# Designing an antibody against a helix-turn-helix protein

The target is a DNA binding HTH domain-containing protein from a Gammaproteobacteria bacterium.

Target sequence: MSKVVPPVPTVAEFPINFKQSVQDYEVGLIKNALAASQFNQKKTAEALGVTYHQLRGLLKKYDLLDND

Starting antibody Fv, numbered sequentially along each chain: VH: EVQLVESGAEVKKPGASVKVSCKASGYTFTDYEIHWVRQAPGQRLEWMGWIVPEGDTKKYSQKFQDRVTITRDTSASTAYMELSSLRSEDTAIYYCARFPYYDGDPNPPPDAYGQVYWGQGTLVTVSS VL: QSALTQPASVSGSPGQSITISCTGTSSNIGGDYYVSWFQQHPGKAPKLMLYDDSNRPSGVSSRFSGSKSGNTASLTISGLQAEDEADYYCSSEASGNTDVFGGGTKLTVL

Folding the sequences together gives this model.
Amino acid sequence: MSKVVPPVPTVAEFPINFKQSVQDYEVGLIKNALAASQFNQKKTAEALGVTYHQLRGLLKKYDLLDND
Amino acid sequence: EVQLVESGAEVKKPGASVKVSCKASGYTFTDYEIHWVRQAPGQRLEWMGWIVPEGDTKKYSQKFQDRVTITRDTSASTAYMELSSLRSEDTAIYYCARFPYYDGDPNPPPDAYGQVYWGQGTLVTVSS
Amino acid sequence: QSALTQPASVSGSPGQSITISCTGTSSNIGGDYYVSWFQQHPGKAPKLMLYDDSNRPSGVSSRFSGSKSGNTASLTISGLQAEDEADYYCSSEASGNTDVFGGGTKLTVL
């Protein structure tokens, strides 16, 4: 029987900022979903598997629209 | 019980600044966003801006963005709105309001998005 | 961003139904952003009557209902009562994470 070899975890360079690293990943997902959805916020929420209100909160939290 | 208590009425001269405070109680201050909305006598409501609990992120109405500053002090559970270069047209009641904020929790309460609470309003009068 | 347009006034008799319109643009209502409705009695802070186009907060009478089609949202009050005499404001979320209010509608109960 063949086995699928699990991917080897990438070794990070420590120390890291754990909170920032998680936030960066979350922002990346949101930006990709926005682009894929042509910046339609309800479609973006569907693509991310979150509610529209959850997405609006995340967009505010990370200031991802109307950049300073 | 949720309460937003605003600072007292102010009388200002044109060109001055005003800073209105909004002290929150009865909930976890860092879980909700605060909006500022004003209403001149006999006029419509005008949205001025919001501040969210994460990172002090703010958004202002284009009408006010050059003159308004919204801040908060989480240790005092208090939000602030400062309006500079006051004009007579700025005579209004200034409201703070608590609006729902959701930052990723998958299971909000059933009526979470209907939970909007208002301060009593602060009258700011600008006269020479 | 654009202001939302409401009629300046509407009137009705006790027991009747009335509808208040709120018309926006593609950057707010027409982009399928959520609409809220607020009631304001004289000298009082606004009170949320509807959110997410048509949802009632706990404690708001089922006589209040909302709908949205295209650029226009509507508030309908059935079984009109004297206590319903107030100003009514619509608001909409907008594409830039800002919010906009309508000009308000004075409801008179005759």
């Amino acid at each position: 029987m063949s086995k699928v070899v699990p991917p080897v975890p990438t070794v990070a360079e420590f120390p890291i900022n754990f909170k920032q690293s998680v936030q960066d990943y979350e922002v990346g997902l949101i930006k990709n979903a926005l682009a894929a959805s042509q910046f339609n916020q309800k479609k973006t929420a569907e693509a991310l598997g979150v509610t529209y209100h959850q997405l609006r909160g995340l967009l505010k939290k990370y200031d991802l629209l109307d950049n300073d | 019980e949720v309460q937003l208590v605003e600072s007292g009425a102010e009388v200002k001269k044109p060109g001055a600044s005003v800073k209105v405070s909004c002290k929150a109680s009865g909930y976890t201050f860092t879980d909700y966003e605060i909006h500022w909305v004003r209403q001149a006598p006999g006029q419509r409501l005008e949205w001025m801006g919001w501040i969210v609990p994460e990172g002090d992120t703010k958004k202002y109405s284009q009408k006010f963005q050059d003159r308004v500053t919204i801040t908060r002090d989480t240790s005092a559970s208090t939000a602030y709105m400062e309006l500079s270069s006051l004009r007579s047209e700025d005579t209004a009641i200034y409201y703070c309001a608590r609006f729902p904020y959701y930052d990723g929790d998958p299971n909000p309460p059933p009526d979470a998005y209907g939970q909007v609470y208002w301060g009593q309003g602060t009258l700011v009068t600008v006269s020479s | 961003q654009s202001a939302l347009t409401q009629p300046a006034s509407v009137s009705g008799s006790p027991g009747q139904s009335i509808t208040i319109s709120c018309t926006g643009t593609s950057s707010n209502i027409g982009g399928d952003y959520y609409v809220s409705w607020f009631q304001q009695h004289p000298g009082k802070a606004p009170k949320l009557m509807l959110y997410d186009d048509s949802n009632r907060p706990s404690g708001v009478s089922s006589r209040f209902s909302g709908s949205k089609s295209g650029n226009t949202a509507s508030l309908t009050i059935s079984g009109l009562q004297a206590e319903d005499e107030a100003d009514y404001y619509c608001s909409s979320e907008a594409s830039g994470n800002t919010d906009v209010f309508g000009g308000g509608t004075k409801l008179t109960v005759l």

None of these antibodies has been made or assayed; all structures and outcomes are predictions.

## Step 1: Light-chain N97F

Light-chain N97, in CDR-L3, hydrogen-bonds to target R56 and touches K60. What happens with phenylalanine here?

The replacement outperforms the starting design in silico and gives the new parent sequence. F97 loses the hydrogen bond but lies against target R56, L59, K60 and L65. The leucines and the long stems of the charged residues probably suit its nonpolar ring.

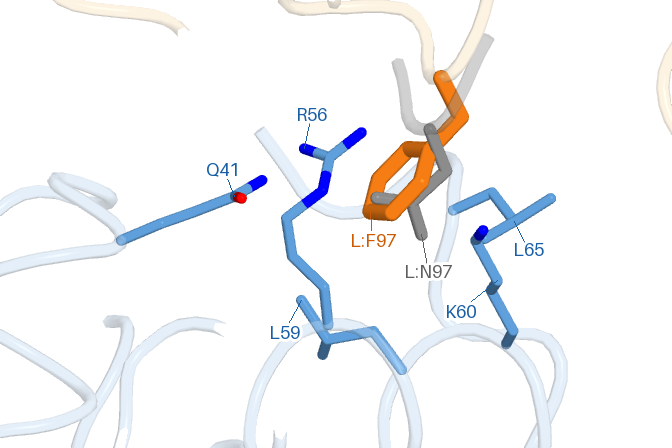
Light-chain N97F, with the old side chain gray, the new one orange, and target Q41, R56, L59, K60 and L65 blue. Each close-up shows one of several predicted models, with close polar atoms joined by dashes; the text follows the consensus of the predictions, so the two can differ.

## Step 2: Light-chain Y34G

In CDR-L1, light-chain Y34 rests against target Y52 and H53. How does glycine compare?

It underperforms in silico and is dropped. G34 makes no lasting target contact, suggesting that the packing between rings matters.

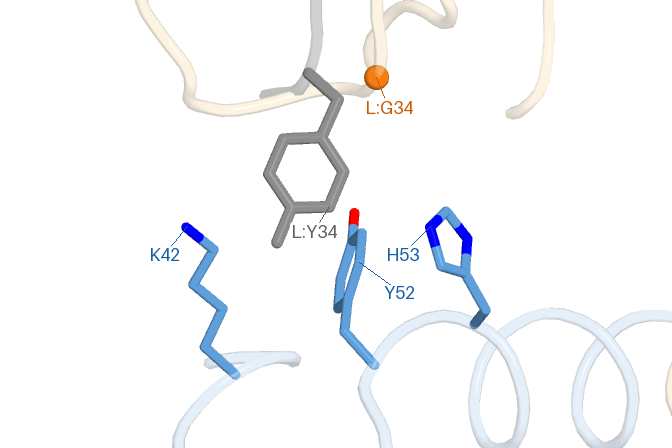
Light-chain Y34G beside target K42, Y52 and H53.

## Step 3: Heavy-chain G104D

Heavy-chain G104, in CDR-H3, only grazes target L58. What does aspartate do there?

The computed result hardly moves, and the parent sequence stays. D104 finds no stable partner, which probably leaves its charge little to contribute.

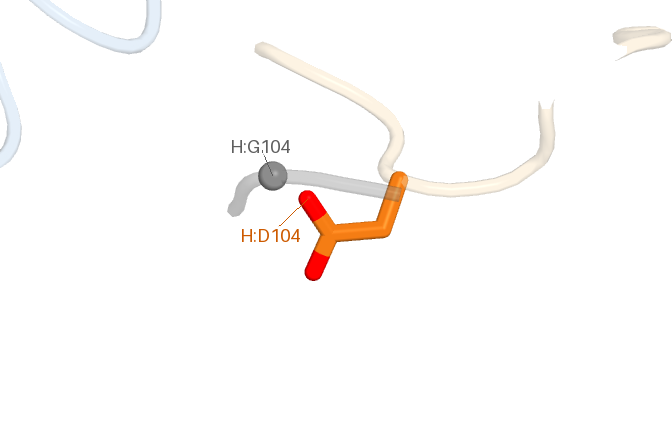
Heavy-chain G104D, with the old binder overlaid on the new pose and no target residue near enough to draw.

## Step 4: Light-chain D52L and E93I

Light-chain D52, in CDR-L2, hydrogen-bonds to target H53. Light-chain E93, in CDR-L3, hydrogen-bonds to target Y52 and forms a salt bridge with R56. What if both become hydrophobic?

The pair underperforms badly in silico and is discarded. No reliable complex emerges. Depriving polar target residues of their partners is a plausible cause, though neither replacement is isolated.

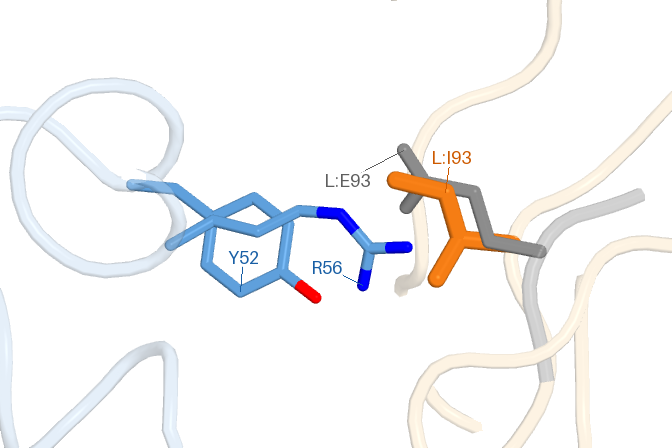
Light-chain E93I beside target Y52 and R56.

## Step 5: Light-chain D52E and F97Y

Suppose light-chain D52, the partner of target H53, grows by one carbon, while light-chain F97, against target R56, L59, K60 and L65, gains a hydroxyl. What follows?

This design greatly underperforms the parent sequence in silico and is set aside. Its placement is too uncertain for contacts to explain why. Even conservative replacements, taken together, can upset a modelled interface.

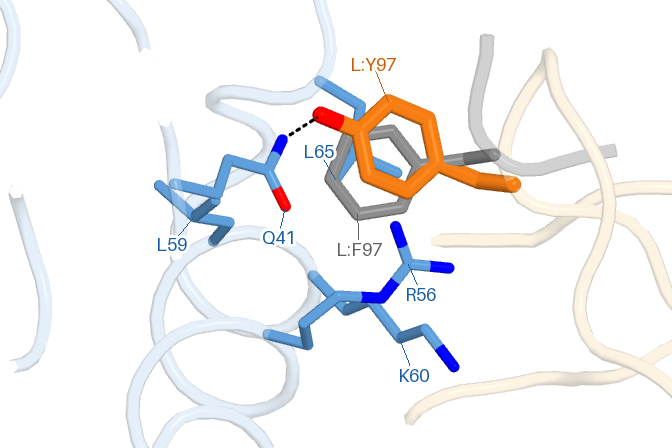
Light-chain F97Y among target Q41, R56, L59, K60 and L65.

## Step 6: Heavy-chain P106D and light-chain F97N

Heavy-chain P106, in CDR-H3, brushes target Q54. What if it becomes aspartate while light-chain F97, beside target L59 and L65, reverts to asparagine?

The result is roughly a tie in silico, so the parent sequence stands. N97 trades the ring's packing for a hydrogen bond to target R56. The D106 backbone bonds to target Q54, and heavy-chain K59 forms a salt bridge with target D63; these gains may offset the missing ring.

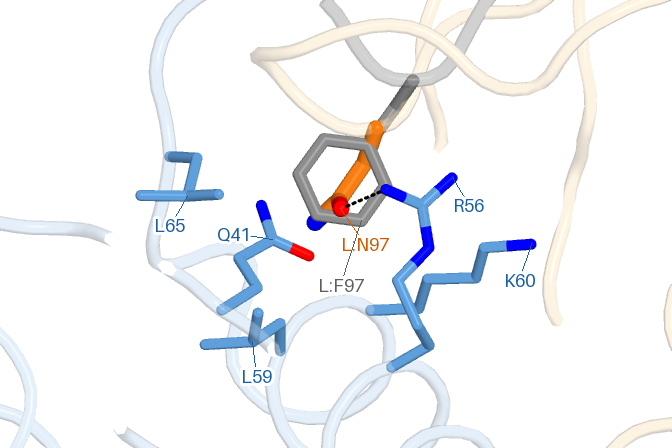
Light-chain F97N near target Q41, R56, L59, K60 and L65.

## Step 7: Heavy-chain T57L

In CDR-H2, heavy-chain T57 hydrogen-bonds to the backbone of target K60 and touches K60, D63 and L65. How does leucine fare?

Leucine underperforms in silico, and threonine stays. L57 touches the same residues but lacks a hydroxyl, so the lost hydrogen bond is the likely cost.

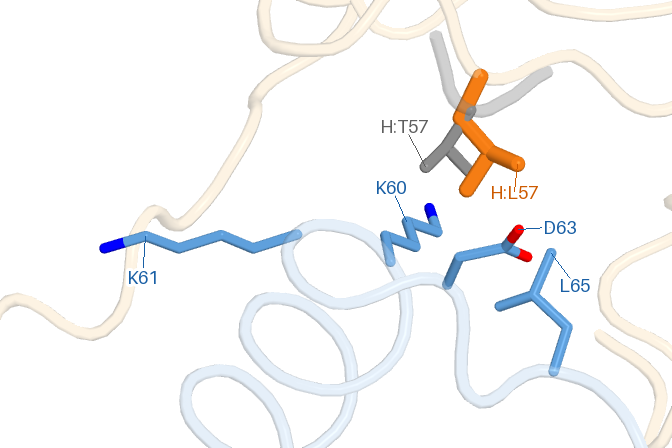
Heavy-chain T57L beside target K60, K61, D63 and L65.

## Step 8: Heavy-chain T57L and light-chain E93V

What if that same replacement beside target K60 comes with valine at light-chain E93, the partner of target Y52 and R56?

Together they underperform by a wide margin in silico, and neither is kept. The complex cannot be modelled with confidence. Since T57L alone costs less, losing the glutamate probably adds to the damage.

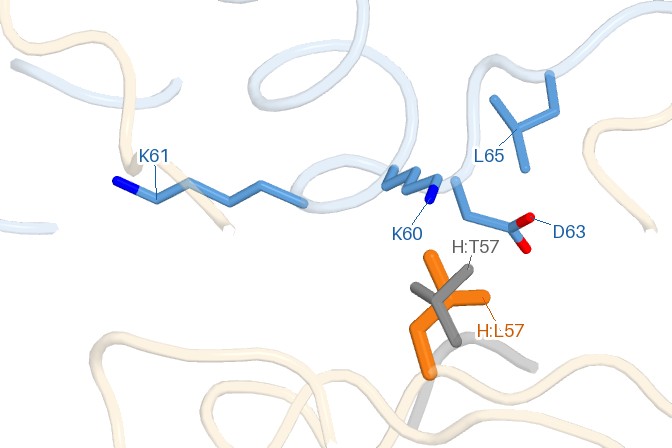
Heavy-chain T57L in this pair, near target K60, K61, D63 and L65.

## Step 9: Heavy-chain D103P and light-chain D32Y

Heavy-chain D103, in CDR-H3, hydrogen-bonds through its backbone to target K61. Light-chain D32, in CDR-L1, holds target K42 by a salt bridge and a backbone hydrogen bond. What do proline and tyrosine bring?

In silico, the pair outperforms the parent sequence and takes its place. P103 rests against target K61, Y32 spreads across target Q41, K42 and Y52, and heavy-chain Y101 meets target G57 and K61. Broader packing seems to outweigh the lost polar bonds, though the credit cannot be divided.

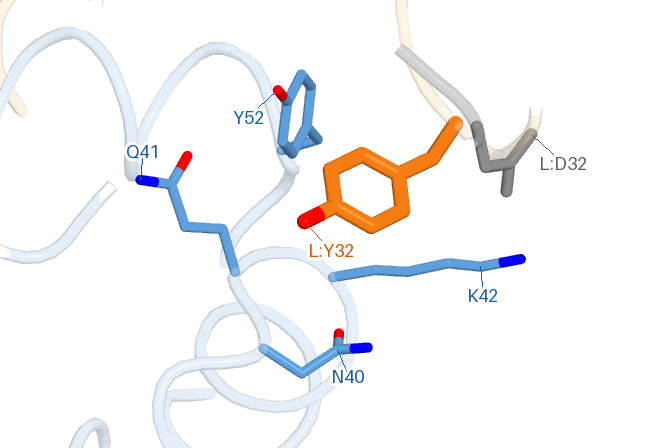
Light-chain D32Y beside target N40, Q41, K42 and Y52.

## Step 10: Heavy-chain G55V and G104N

Heavy-chain G55, in CDR-H2, has no consistent target contact, and heavy-chain G104 skims target Q54 and L58. What happens when both gain side chains?

The design outperforms in silico and becomes the parent sequence. V55 nestles against target K61, which N104 only grazes, and heavy-chain E54 gains a salt bridge to that lysine. Enclosing its stem while pairing its charge may explain the gain, but neither replacement is tried alone.

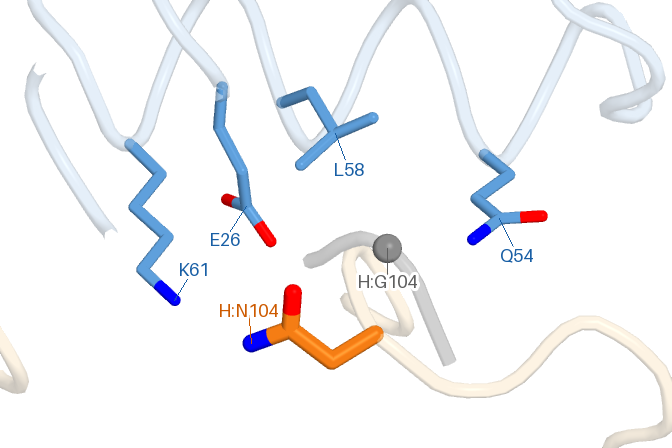
Heavy-chain G104N with target E26, Q54, L58 and K61.

## Step 11: Light-chain F97W

Light-chain F97 now touches target R56, L59, K60, L65 and D68. What difference does a larger ring make?

Tryptophan performs about equally in silico, so phenylalanine remains. W97 reaches target Q41 and hydrogen-bonds to the L65 backbone, but salt bridges from other antibody residues to target K60 and K61 disappear. Gains and losses may cancel.

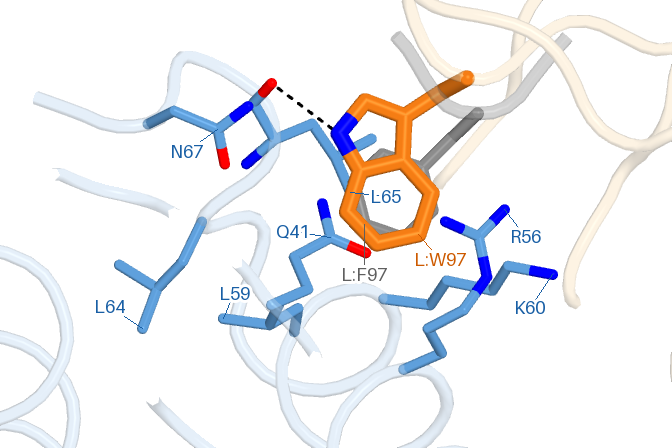
Light-chain F97W among target Q41, R56, L59, K60 and L65.

## Step 12: Heavy-chain Y113T and light-chain Y33R

Heavy-chain Y113, in CDR-H3, leans on target H53, while light-chain Y33, in CDR-L1, hydrogen-bonds to target D68. How do threonine and arginine compare?

They come out about level in silico and are not adopted. T113 loses steady contact, while R33 forms a salt bridge with target D68. Heavy-chain Y102 now meets target H53, perhaps standing in for the lost ring.

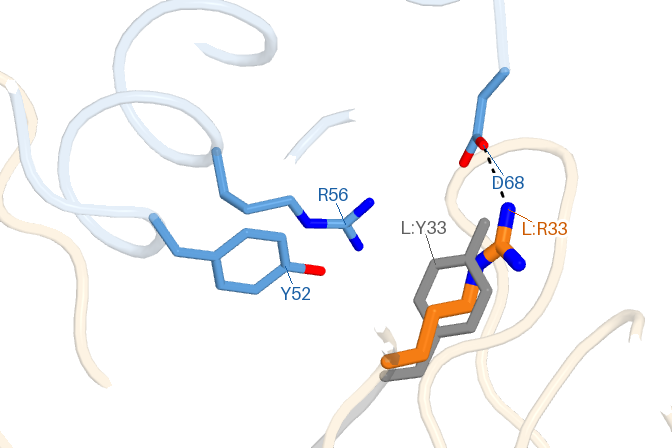
Light-chain Y33R near target Y52, R56 and D68.

## Step 13: Heavy-chain N104K and light-chain E93Q

Heavy-chain N104 just reaches target K61, and light-chain E93 now forms salt bridges with target R56 and K60. What comes of adding a positive charge and removing a negative one?

The variant underperforms in silico, leaving the parent sequence unchanged. K104 has no steady partner, and Q93 offers target R56 and K60 hydrogen bonds instead of salt bridges. A poorer charge match to this basic helix is the likely reason, and either replacement could contribute.

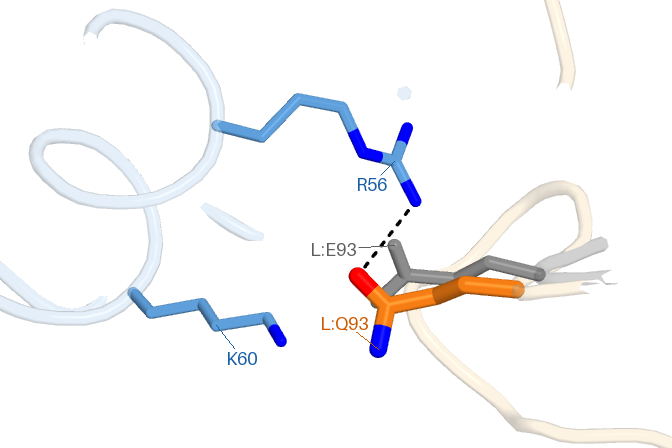
Light-chain E93Q beside target R56 and K60.

## Step 14: Heavy-chain T57D and light-chain E93Q

Heavy-chain T57 bonds to the target K60 backbone and touches D63. What if it becomes aspartate while light-chain E93, paired with target R56 and K60, again becomes glutamine?

This combination also underperforms in silico and is dropped. D57 bonds to the backbone of target D63 but brings like charges together, and Q93 again makes hydrogen bonds without salt bridges. Both may carry an electrostatic cost.

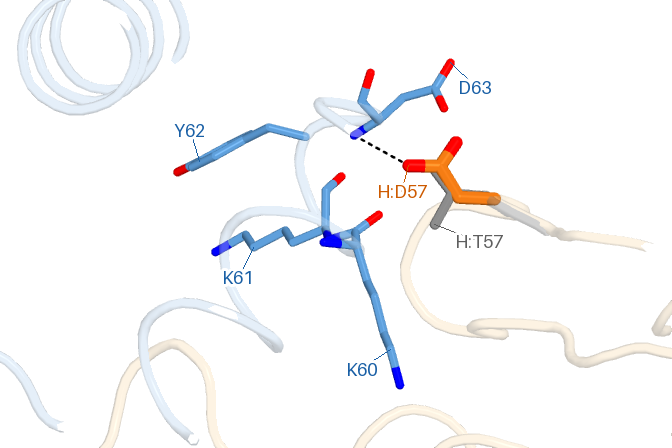
Heavy-chain T57D beside target K60, K61, Y62 and D63.

## Step 15: Heavy-chain V55A and P103L

Heavy-chain V55 touches target K61. Heavy-chain P103 lies against target G57, L58 and K61, its backbone bonded to Q54. How do alanine and leucine fare?

They underperform in silico, and the parent sequence is retained. A55 still touches target K61, but L103 loses the Q54 bond and L58 contact, and light-chain E93 loses its salt bridge to target R56. Proline's rigidity may help position the loop, although its effect is not isolated.

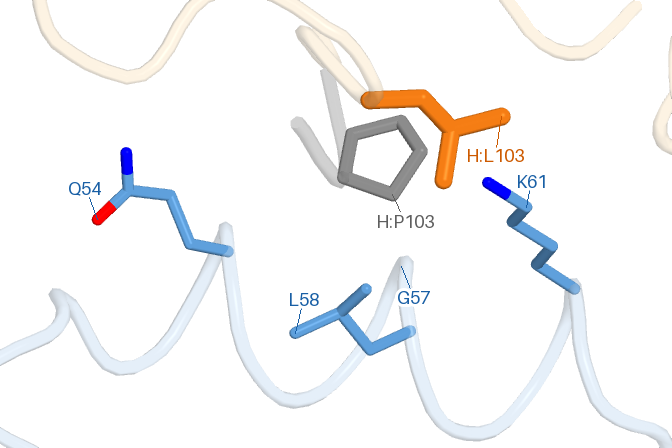
Heavy-chain P103L beside target Q54, G57, L58 and K61.

## The resulting antibody

The best design comes from step 10 and carries heavy-chain G55V, D103P and G104N with light-chain D32Y and N97F. It far outperforms the start in silico, with a confidently predicted interface.

Final sequence: VH: EVQLVESGAEVKKPGASVKVSCKASGYTFTDYEIHWVRQAPGQRLEWMGWIVPEVDTKKYSQKFQDRVTITRDTSASTAYMELSSLRSEDTAIYYCARFPYYPNDPNPPPDAYGQVYWGQGTLVTVSS VL: QSALTQPASVSGSPGQSITISCTGTSSNIGGYYYVSWFQQHPGKAPKLMLYDDSNRPSGVSSRFSGSKSGNTASLTISGLQAEDEADYYCSSEASGFTDVFGGGTKLTVL

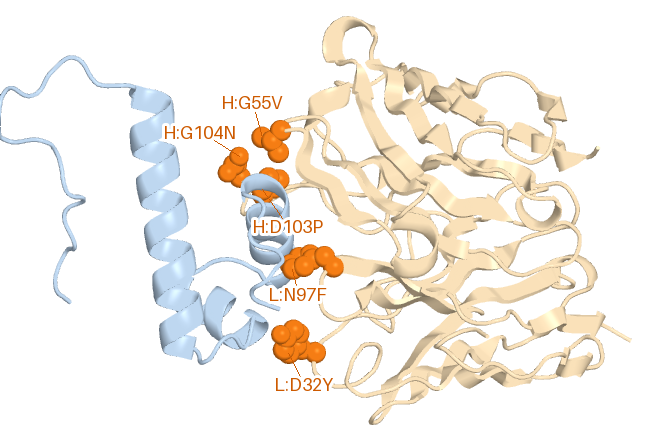
The final complex, with the target pale blue, the antibody pale orange, and side chains that differ from the start as orange spheres.

## What does this target want from a binder?

The predictions favor acids facing the target's basic helix: light-chain E93 at target R56 and K60, heavy-chain E33 at target K60, and heavy-chain E54 at target K61. Of these, only E93 is varied, always alongside another replacement.

They also favor rings, with phenylalanine or tryptophan at light-chain 97 over target L59 and L65, and light-chain Y34 against target Y52 and H53. Paired replacements support light-chain Y32 near target K42, and nonpolar heavy-chain V55 and P103 around target K61. Small polar residues suit heavy-chain 57, where threonine bonds to the target backbone, and possibly light-chain 52, where aspartate meets target H53.

The predictions argue against stripping the ring from light-chain Y34 or putting leucine at heavy-chain 57. Less directly, they discourage neutralizing light-chain E93, altering light-chain D52, or placing an acid beside target D63.